# A nanobody against the helical face of XisI

The surface this nanobody covers on XisI, a protein from Nostocales, is mostly one side of a helix rich in charged and polar residues, together with a neighbouring strand and loop. All structures and outcomes described here come from model predictions, and none from experiment.

The target, which may be one domain of the full protein: MDKLEKYRQIIVSIVEKHAKYKPSHGRIEALSICDQESDNYLLMDTGWDKTGRVHAVVFHVRIIDSKIYIEWDGTERGITTHIGT

The starting binder, a VHH of 124 residues: QVQLQQSGGGLVQAGGSLRLSCAASGRTDDILAVGWFRQAPGKEREFVGGIYRVTRVTTYADSVRGRFTISRDDAKATVYLQMNSLKPEDTAVYYCATADANGYGFGDEDFDIWGQGTQVTVSS

Computed backbone of the complex, before any changes:
Amino acid sequence: MDKLEKYRQIIVSIVEKHAKYKPSHGRIEALSICDQESDNYLLMDTGWDKTGRVHAVVFHVRIIDSKIYIEWDGTERGITTHIGT
Amino acid sequence: QVQLQQSGGGLVQAGGSLRLSCAASGRTDDILAVGWFRQAPGKEREFVGGIYRVTRVTTYADSVRGRFTISRDDAKATVYLQMNSLKPEDTAVYYCATADANGYGFGDEDFDIWGQGTQVTVSS
Repeated sequence: MDKLEKYRQIIVSIVEKHAKYKPSHGRIEALSICDQESDNYLLMDTGWDKTGRVHAVVFHVRIIDSKIYIEWDGTERGITTHIGT
Repeated sequence: QVQLQQSGGGLVQAGGSLRLSCAASGRTDDILAVGWFRQAPGKEREFVGGIYRVTRVTTYADSVRGRFTISRDDAKATVYLQMNSLKPEDTAVYYCATADANGYGFGDEDFDIWGQGTQVTVSS
């Protein structure tokens, strides 16, 4: 397995774990979007809470020219620890 | 808590197809991923392909990419390995296995529950 494919597996496992353990809050659901063709990996919150419509990127990771980019990271602890190590 | 029952397999001529099944029962909510592995006589067990439970992302070893496809039937709690364009070098015992939340990929160390194994024999 080459290094790039290993990074893809790590990134998808991060999405998987955050999607599995995301706290339920009202009618909000976590949506995972993992597109290996374009190398875009997102977790989103969507739905409704007591303040209205929720539609937000939780984090977004890309691979461009074999390099990993954190396009957005709204997680409390950050996701770079899992990727950098 | 999780039990895996494999089915399918057998003898097929080169160029043929087989579908293996891996049915899960018990506490399946804790499964991170299902992986397929194979072991030929005298060789180390190797990764074939896998599927994540929530994201449904699939990944495959280079040796089977484009020939093997993993799918899932949620109603039956069953993961399938569709093997097309089979070659004699695909002959092995095939295992399905489940990874728990501590894993980061599809290495042997990431998997804790294993199926009983299914023989696949591809004749030339």

Numbering runs sequentially along each chain, without an antibody scheme. The binder's CDR1 lies by target Glu16, Lys17 and Lys20. CDR2 follows the helix from target Glu5 to Glu16 and reaches Cys34 on the strand and Gln36 in the loop, while CDR3 meets target Gln9, Lys17 and Tyr21.

Each round makes one or more replacements in the binder and compares the result with the parent sequence, the best design up to that point.

## The flanks of CDR2 and CDR1

What happens when Thr58 in CDR2 changes to Trp?

The variant is predicted to bind worse, and the parent sequence stays. Thr58 only grazes target Gln36, and with Trp the model cannot place the binder reliably. The bulky indole may be hard to accommodate beside this loop.

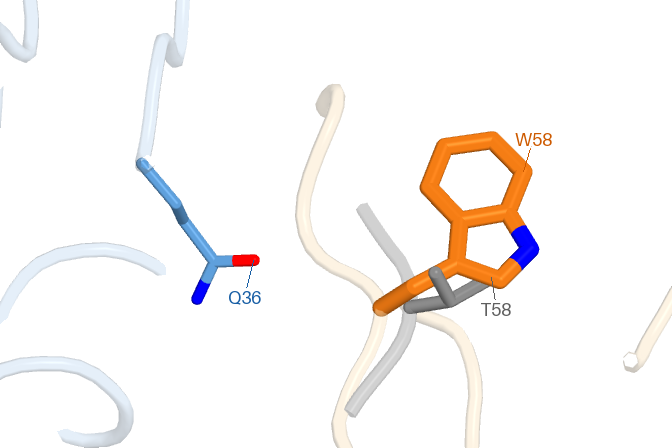
Thr58 to Trp near target Gln36, with the variant laid onto the earlier pose, the old side chain in gray, the new one in orange and target residues in blue. Only one of the repeated predictions is pictured each time, with dashes for its possible hydrogen bonds; the text goes by what most predictions agree on, which may be fewer bonds.

How does Leu32 to Ile, in CDR1, compare?

It performs about the same in silico and is not kept. Leu32 rests against target Glu16 and Lys17, and Ile touches both as well as Lys20. Elsewhere, binder Tyr104 settles against target His82, while binder Asp30 loses its backbone hydrogen bond to Lys20. Either isomer seems able to cover the carbon stems of these charged side chains.

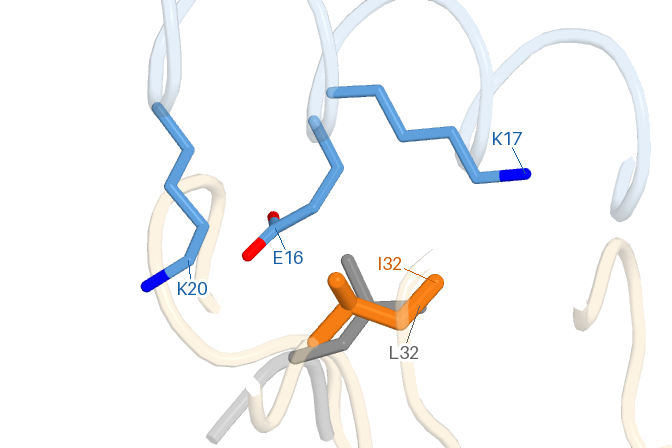
Leu32 to Ile, with target Glu16, Lys17 and Lys20.

What does Thr55 to Lys do in CDR2?

This replacement is predicted to destabilize the complex and is dropped. Thr55 hydrogen-bonds to target Glu16 through both backbone and side chain and lies against Glu16 and Cys34. Lys could in principle pair with the glutamate, but no dependable arrangement emerges, perhaps because it is too long for the space between helix and strand.

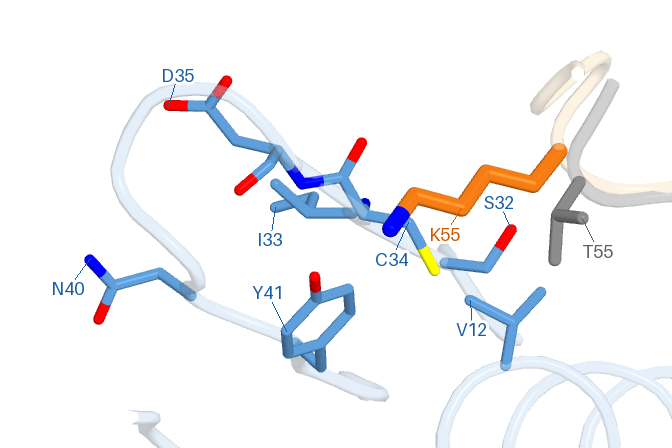
Thr55 to Lys laid onto the earlier pose, with target residues including Val12, Ser32, Cys34 and Asp35.

## Along the helix, from Gln9 to Lys20

How do Asp30 to Glu in CDR1 and Tyr52 to Met in CDR2 fare together?

The pair underperforms in silico and is set aside. In the parent sequence, the Asp30 backbone bonds to target Lys20. Tyr52 lies across target Val12, Ser13 and Glu16 and hydrogen-bonds to the backbone of Gln9. The variant's position on the target is uncertain, and this round alone cannot say which replacement is responsible.

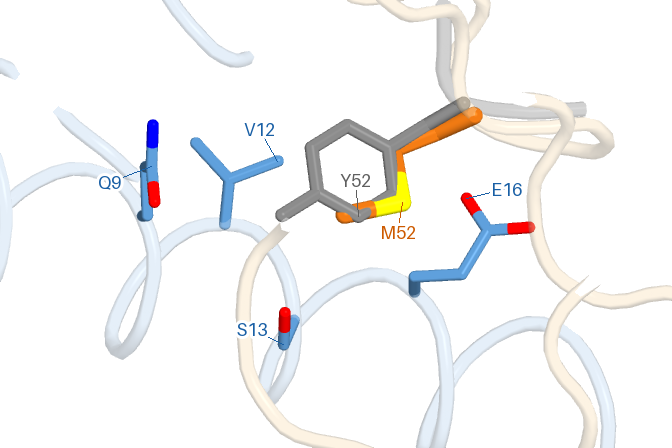
Tyr52 to Met, with target Gln9, Val12, Ser13 and Glu16.

What about Tyr52 to Ile combined with Ala101 to Val in CDR3?

By the model, this design is less likely to bind, so neither replacement is kept. Ile removes the ring that covers the helix. Val enlarges a residue that touches target Tyr21 and bonds to Lys17 through its backbone. No trustworthy pose results, and either change could be the cause.

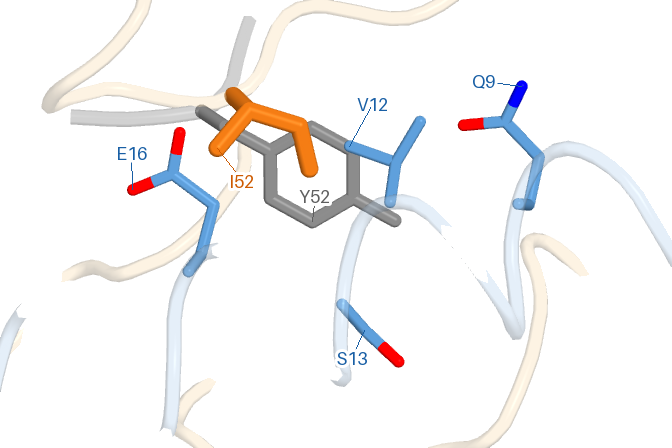
Tyr52 to Ile, with target Gln9, Val12, Ser13 and Glu16.

What is the effect of Tyr52 to Asn on its own?

Predicted binding is worse, and Tyr stays. Asn can form hydrogen bonds, but it is much shorter and offers little nonpolar surface to target Val12. The model finds no convincing placement, which suggests that a polar group alone cannot stand in for the tyrosine.

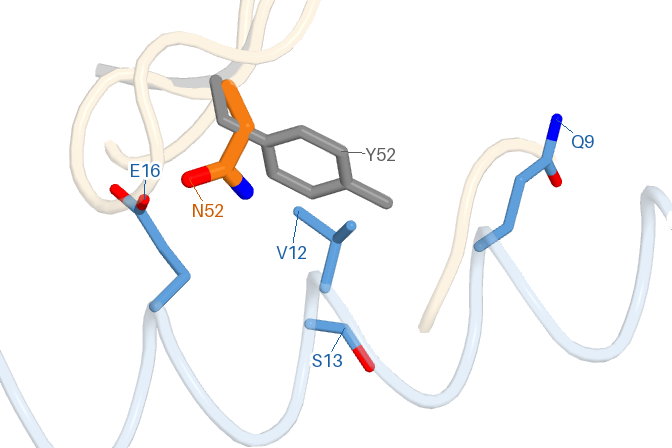
Tyr52 to Asn laid onto the earlier pose, with target Gln9, Val12, Ser13 and Glu16.

And Tyr52 to Leu?

Leu also underperforms the parent sequence in silico and is discarded. It is hydrophobic, but has neither a flat face to lay over target Val12, Ser13 and Glu16 nor a hydroxyl for Gln9. With the pose again unresolved, hydrophobicity by itself appears insufficient here.

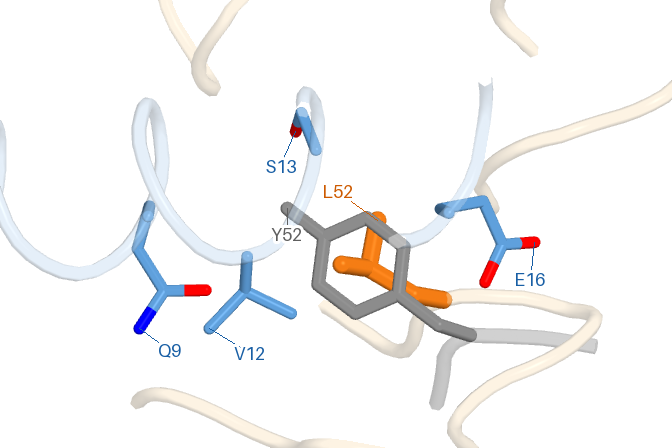
Tyr52 to Leu, with target Gln9, Val12, Ser13 and Glu16.

How does the complex respond to Val54 to Asn in CDR2?

The replacement is predicted to destabilize it, so Val remains. Val54 presses against target Glu16 and hydrogen-bonds to it through the backbone. The Asn variant has no well-defined binding position. Asn may cover the glutamate's stem less well, or alter the turn that presents the backbone.

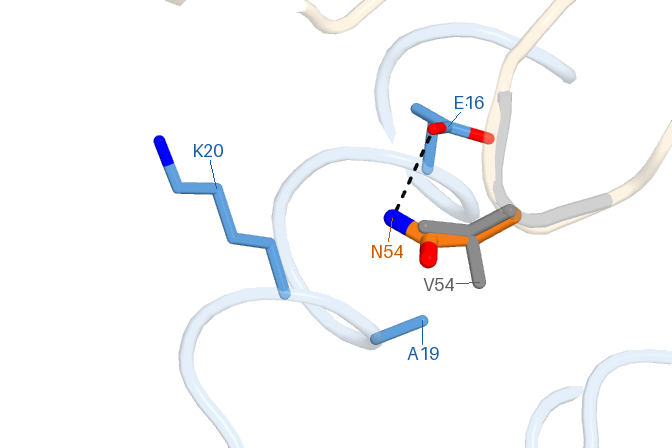
Val54 to Asn, with target Glu16, Ala19 and Lys20.

What does Asp30 to Glu do alone?

Predicted binding is essentially unchanged, and the parent sequence stands. The backbone bond from position 30 to target Lys20 gives way to a glancing contact. Binder Asp29 also loses its bond to Lys20, and binder Ala101 its contact with Tyr21. Since all this is tolerated, Met52 is the likelier cause of the earlier pair's decline.

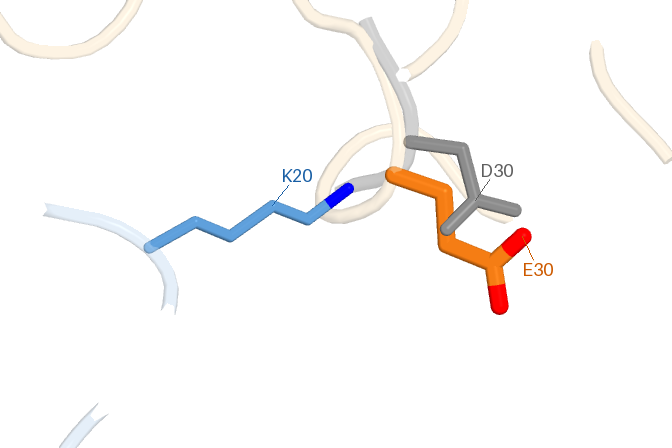
Asp30 to Glu, with target Lys20.

## Where CDR2 and CDR3 meet the target

What follows from Tyr52 to Phe together with Tyr104 to Trp in CDR3?

The design is predicted to bind better and becomes the parent sequence. Phe52 gives up the hydrogen bond to target Gln9 but still covers Val12, Ser13 and Glu16. Tyr104 only skims target Gln9, Ile10, Ser13, Lys17 and His82, whereas Trp104 lies against Lys17 and His82 and bonds to Ser13 through its backbone. Binder Asp30 loses its bond to Lys20.

The larger indole plausibly fills its site better, though neither replacement is tested alone and the credit cannot be divided. Set beside the other variants at position 52, this result suggests that the aromatic ring matters more there than the hydroxyl.

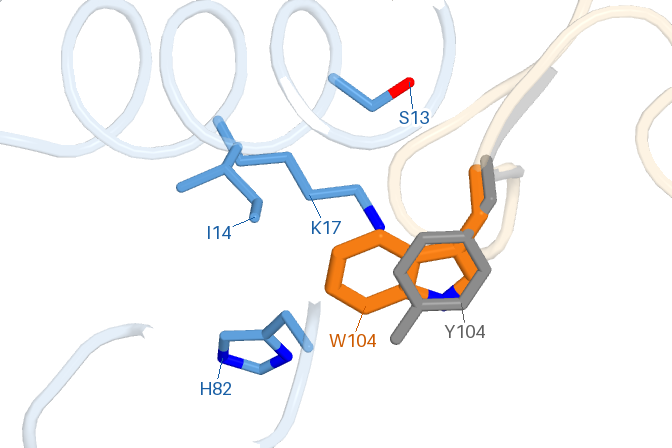
Tyr104 to Trp, with target Ser13, Ile14, Lys17 and His82.

What comes of Arg53 to Ile in CDR2?

It outperforms the parent sequence in silico and is carried forward. Arg53 holds a positive charge close to target Lys20. Ile removes that charge and preserves the backbone hydrogen bond to Glu16. Relief of repulsion is the likely benefit, since no contact is added and binder Leu32 even loses touch with Glu16.

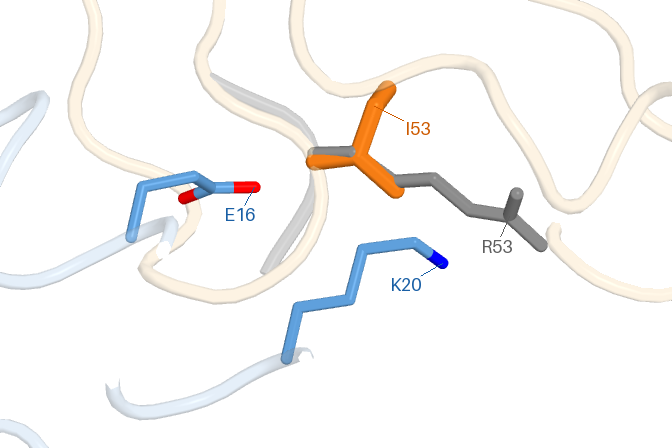
Arg53 to Ile, with target Glu16 and Lys20.

How does Ala101 to Thr fare in CDR3?

The model makes this variant less likely to bind, and Ala is retained. Both residues bond to target Lys17 through the backbone, and Thr adds a contact with Tyr21 that Ala lacks in this parent sequence. The contacts do not explain the decline, a reminder that touching more of the target need not help.

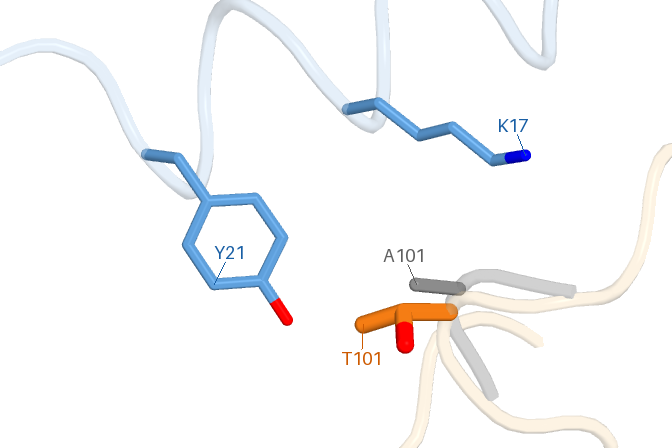
Ala101 to Thr, with target Lys17 and Tyr21.

What happens with Gly107 to Ala, further along CDR3?

The predicted stability of the complex hardly moves, so Gly stays. Gly107 has no consistent contact with the target, and the added methyl group just brushes target Lys6. Binder Leu32 regains its contact with Glu16, with no evident benefit.

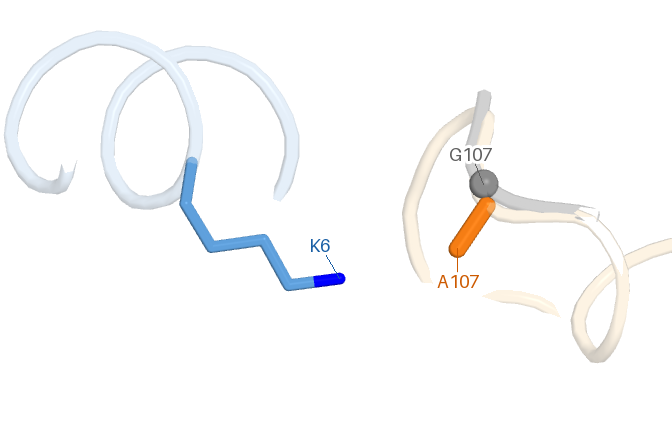
Gly107 to Ala, with target Lys6.

What is the result of Thr55 to Ala in CDR2?

Ala is predicted to stabilize the complex and joins the parent sequence. Thr55 at this stage touches target Val15, Glu16, Ser32 and Cys34, and its hydroxyl bonds to Glu16. Ala keeps only the backbone bond to Glu16, while binder Phe52 gains contact with Gln9. A smaller residue may let the loop seat more comfortably, a reading that also fits the poorer result with Lys.

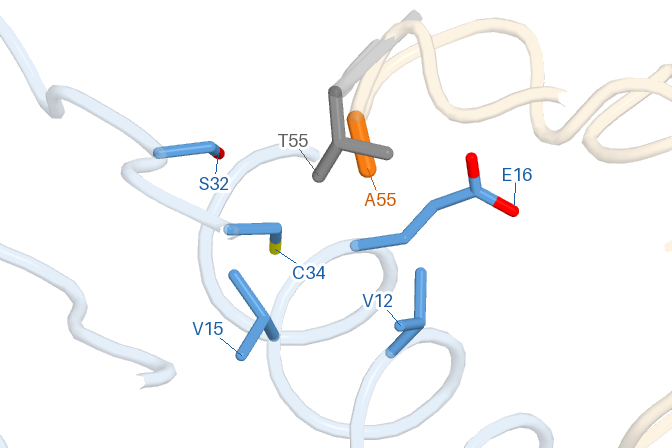
Thr55 to Ala, with target Val12, Val15, Glu16, Ser32 and Cys34.

## CDR1 and the edge of CDR3

How does Leu32 to Asp in CDR1 affect the design?

It is predicted to bind far worse and is not adopted. Leu32 now spans target Glu16, Lys17 and Lys20, and with Asp the model cannot settle on a pose. Although the lysines offer opposite charges, Asp probably sacrifices nonpolar cover and brings a negative charge near Glu16.

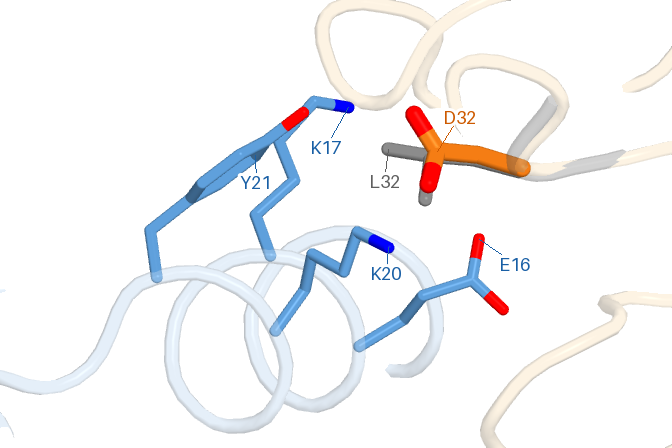
Leu32 to Asp laid onto the earlier pose, with target Glu16, Lys17, Lys20 and Tyr21.

What about Asp30 to Ser, in the same loop?

This variant underperforms in silico, so Asp30 remains. Neither residue keeps a lasting contact with the target, leaving the result unexplained by the interface. Because Glu is tolerated in an earlier parent sequence, a negative charge near the target's lysines might help, but that is conjecture.

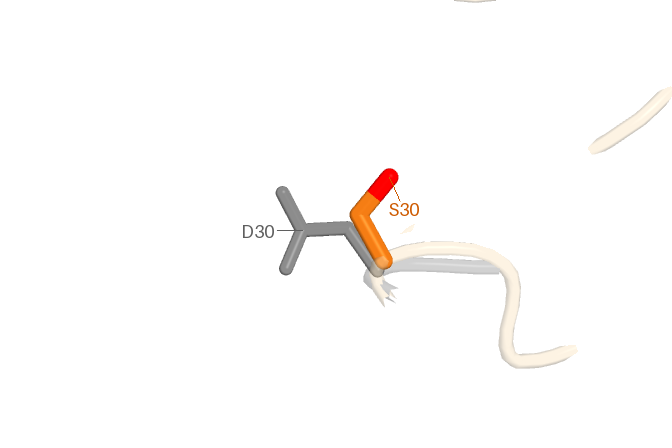
Asp30 to Ser, with no target residue close enough to be drawn.

How does Gly107 to Ala behave now that Ala55 is in place?

Again the design is about as likely to bind, by the model, and the replacement is left out. Neither Gly nor Ala engages the target consistently, so the extra methyl group seems to matter little.

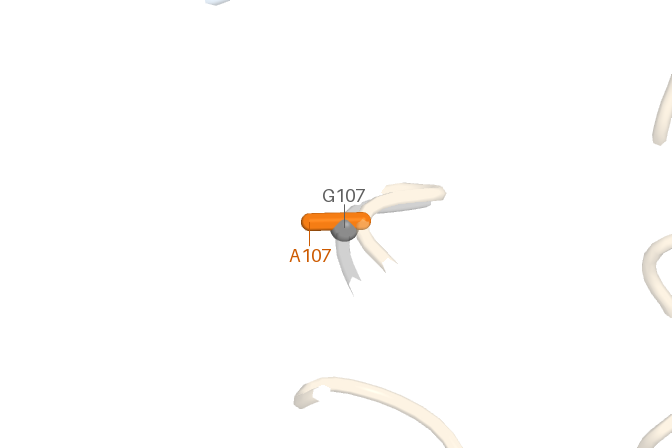
Gly107 to Ala, with no target residue near enough to show.

What if Leu32 to Asp and Gly107 to Ala are combined?

Together they are predicted to destabilize the complex severely, and both are dropped. Ala107 stays clear of the target. Asp32 forms salt bridges with target Lys17 and Lys20, but also sits against the like-charged Glu16. Backbone bonds appear from binder Asp30 and Ile31 to Lys20 and from Trp104 to Ser13, while that from binder Gly103 to Ser13 disappears.

The single replacements point to Asp32 as the cause. Its salt bridges apparently cannot make up for repulsion from Glu16 and the loss of leucine's nonpolar surface.

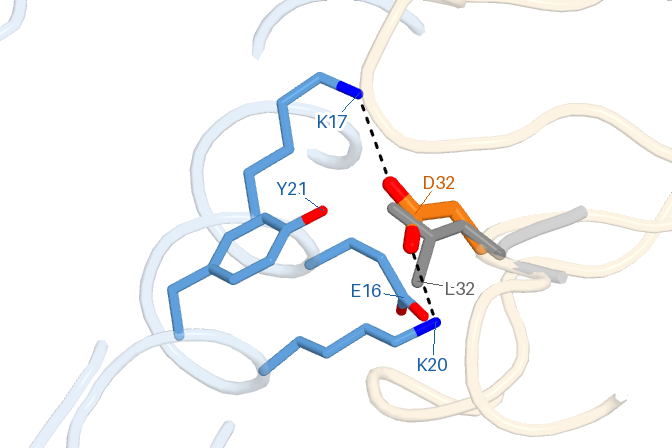
Leu32 to Asp, with target Glu16, Lys17, Lys20 and Tyr21.

How does Leu32 to Val compare?

Val falls far below the parent sequence in silico and is not kept. It still touches target Glu16 but no longer reaches Lys17 or Lys20. Binder Ile31 gains a backbone bond to Lys20, and Phe52 loses contact with Gln9. Since Ile is tolerated in the starting design, the position seems to need length as well as hydrophobicity.

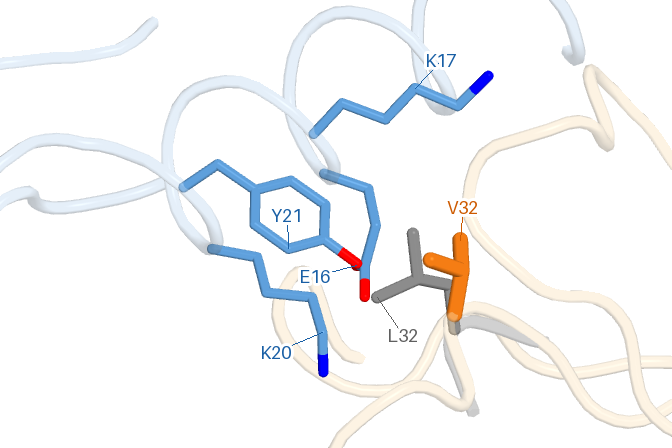
Leu32 to Val, with target Glu16, Lys17, Lys20 and Tyr21.

## The whole interface

The best design carries Tyr52 to Phe, Arg53 to Ile, Thr55 to Ala and Tyr104 to Trp. It is predicted to bind far better than the starting sequence, though confidence in its modelled interface is only moderate.

Its sequence: QVQLQQSGGGLVQAGGSLRLSCAASGRTDDILAVGWFRQAPGKEREFVGGIFIVARVTTYADSVRGRFTISRDDAKATVYLQMNSLKPEDTAVYYCATADANGWGFGDEDFDIWGQGTQVTVSS

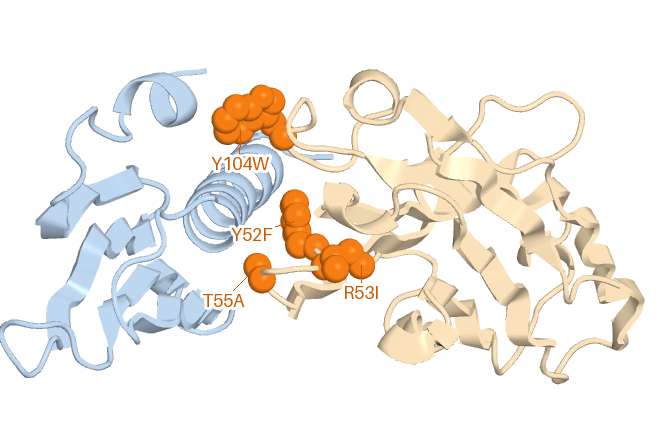
The final complex, with the target in pale blue, the binder in pale orange and the side chains that differ from the start as orange spheres.

What does this target want from a binder?

The predictions favor covering the helix with nonpolar side chains while the binder's backbone supplies most of the hydrogen bonds. Binder position 52 does best with an aromatic ring over target Gln9, Val12, Ser13 and Glu16. Position 32 needs a hydrophobic residue the size of Leu or Ile, spanning Glu16, Lys17 and Lys20. Trp104, favored in combination with Phe52, lies against target Ile14, Lys17 and His82.

The backbone of binder residues 53 to 55 holds target Glu16, and the model prefers uncharged Ile at 53, Val at 54 and small Ala at 55. Around this core, binder Asp29 forms a salt bridge with target Lys20, Val57 and Thr58 meet Gln36, and Thr59 bonds to Glu5. In CDR3, Ala101 touches target Tyr21, the Gly103 backbone bonds to Ser13 and Lys17, and Phe106 engages Gln9.

The predictions argue against a positive charge at binder position 53 near target Lys20, an acidic or shortened side chain at 32, and a nonaromatic one at 52. They also disfavor Ser at 30, Asn at 54, Lys at 55, Trp at 58 and Thr at 101. On this surface, where opposite charges sit side by side, the model appears to reward a good nonpolar fit more than added salt bridges.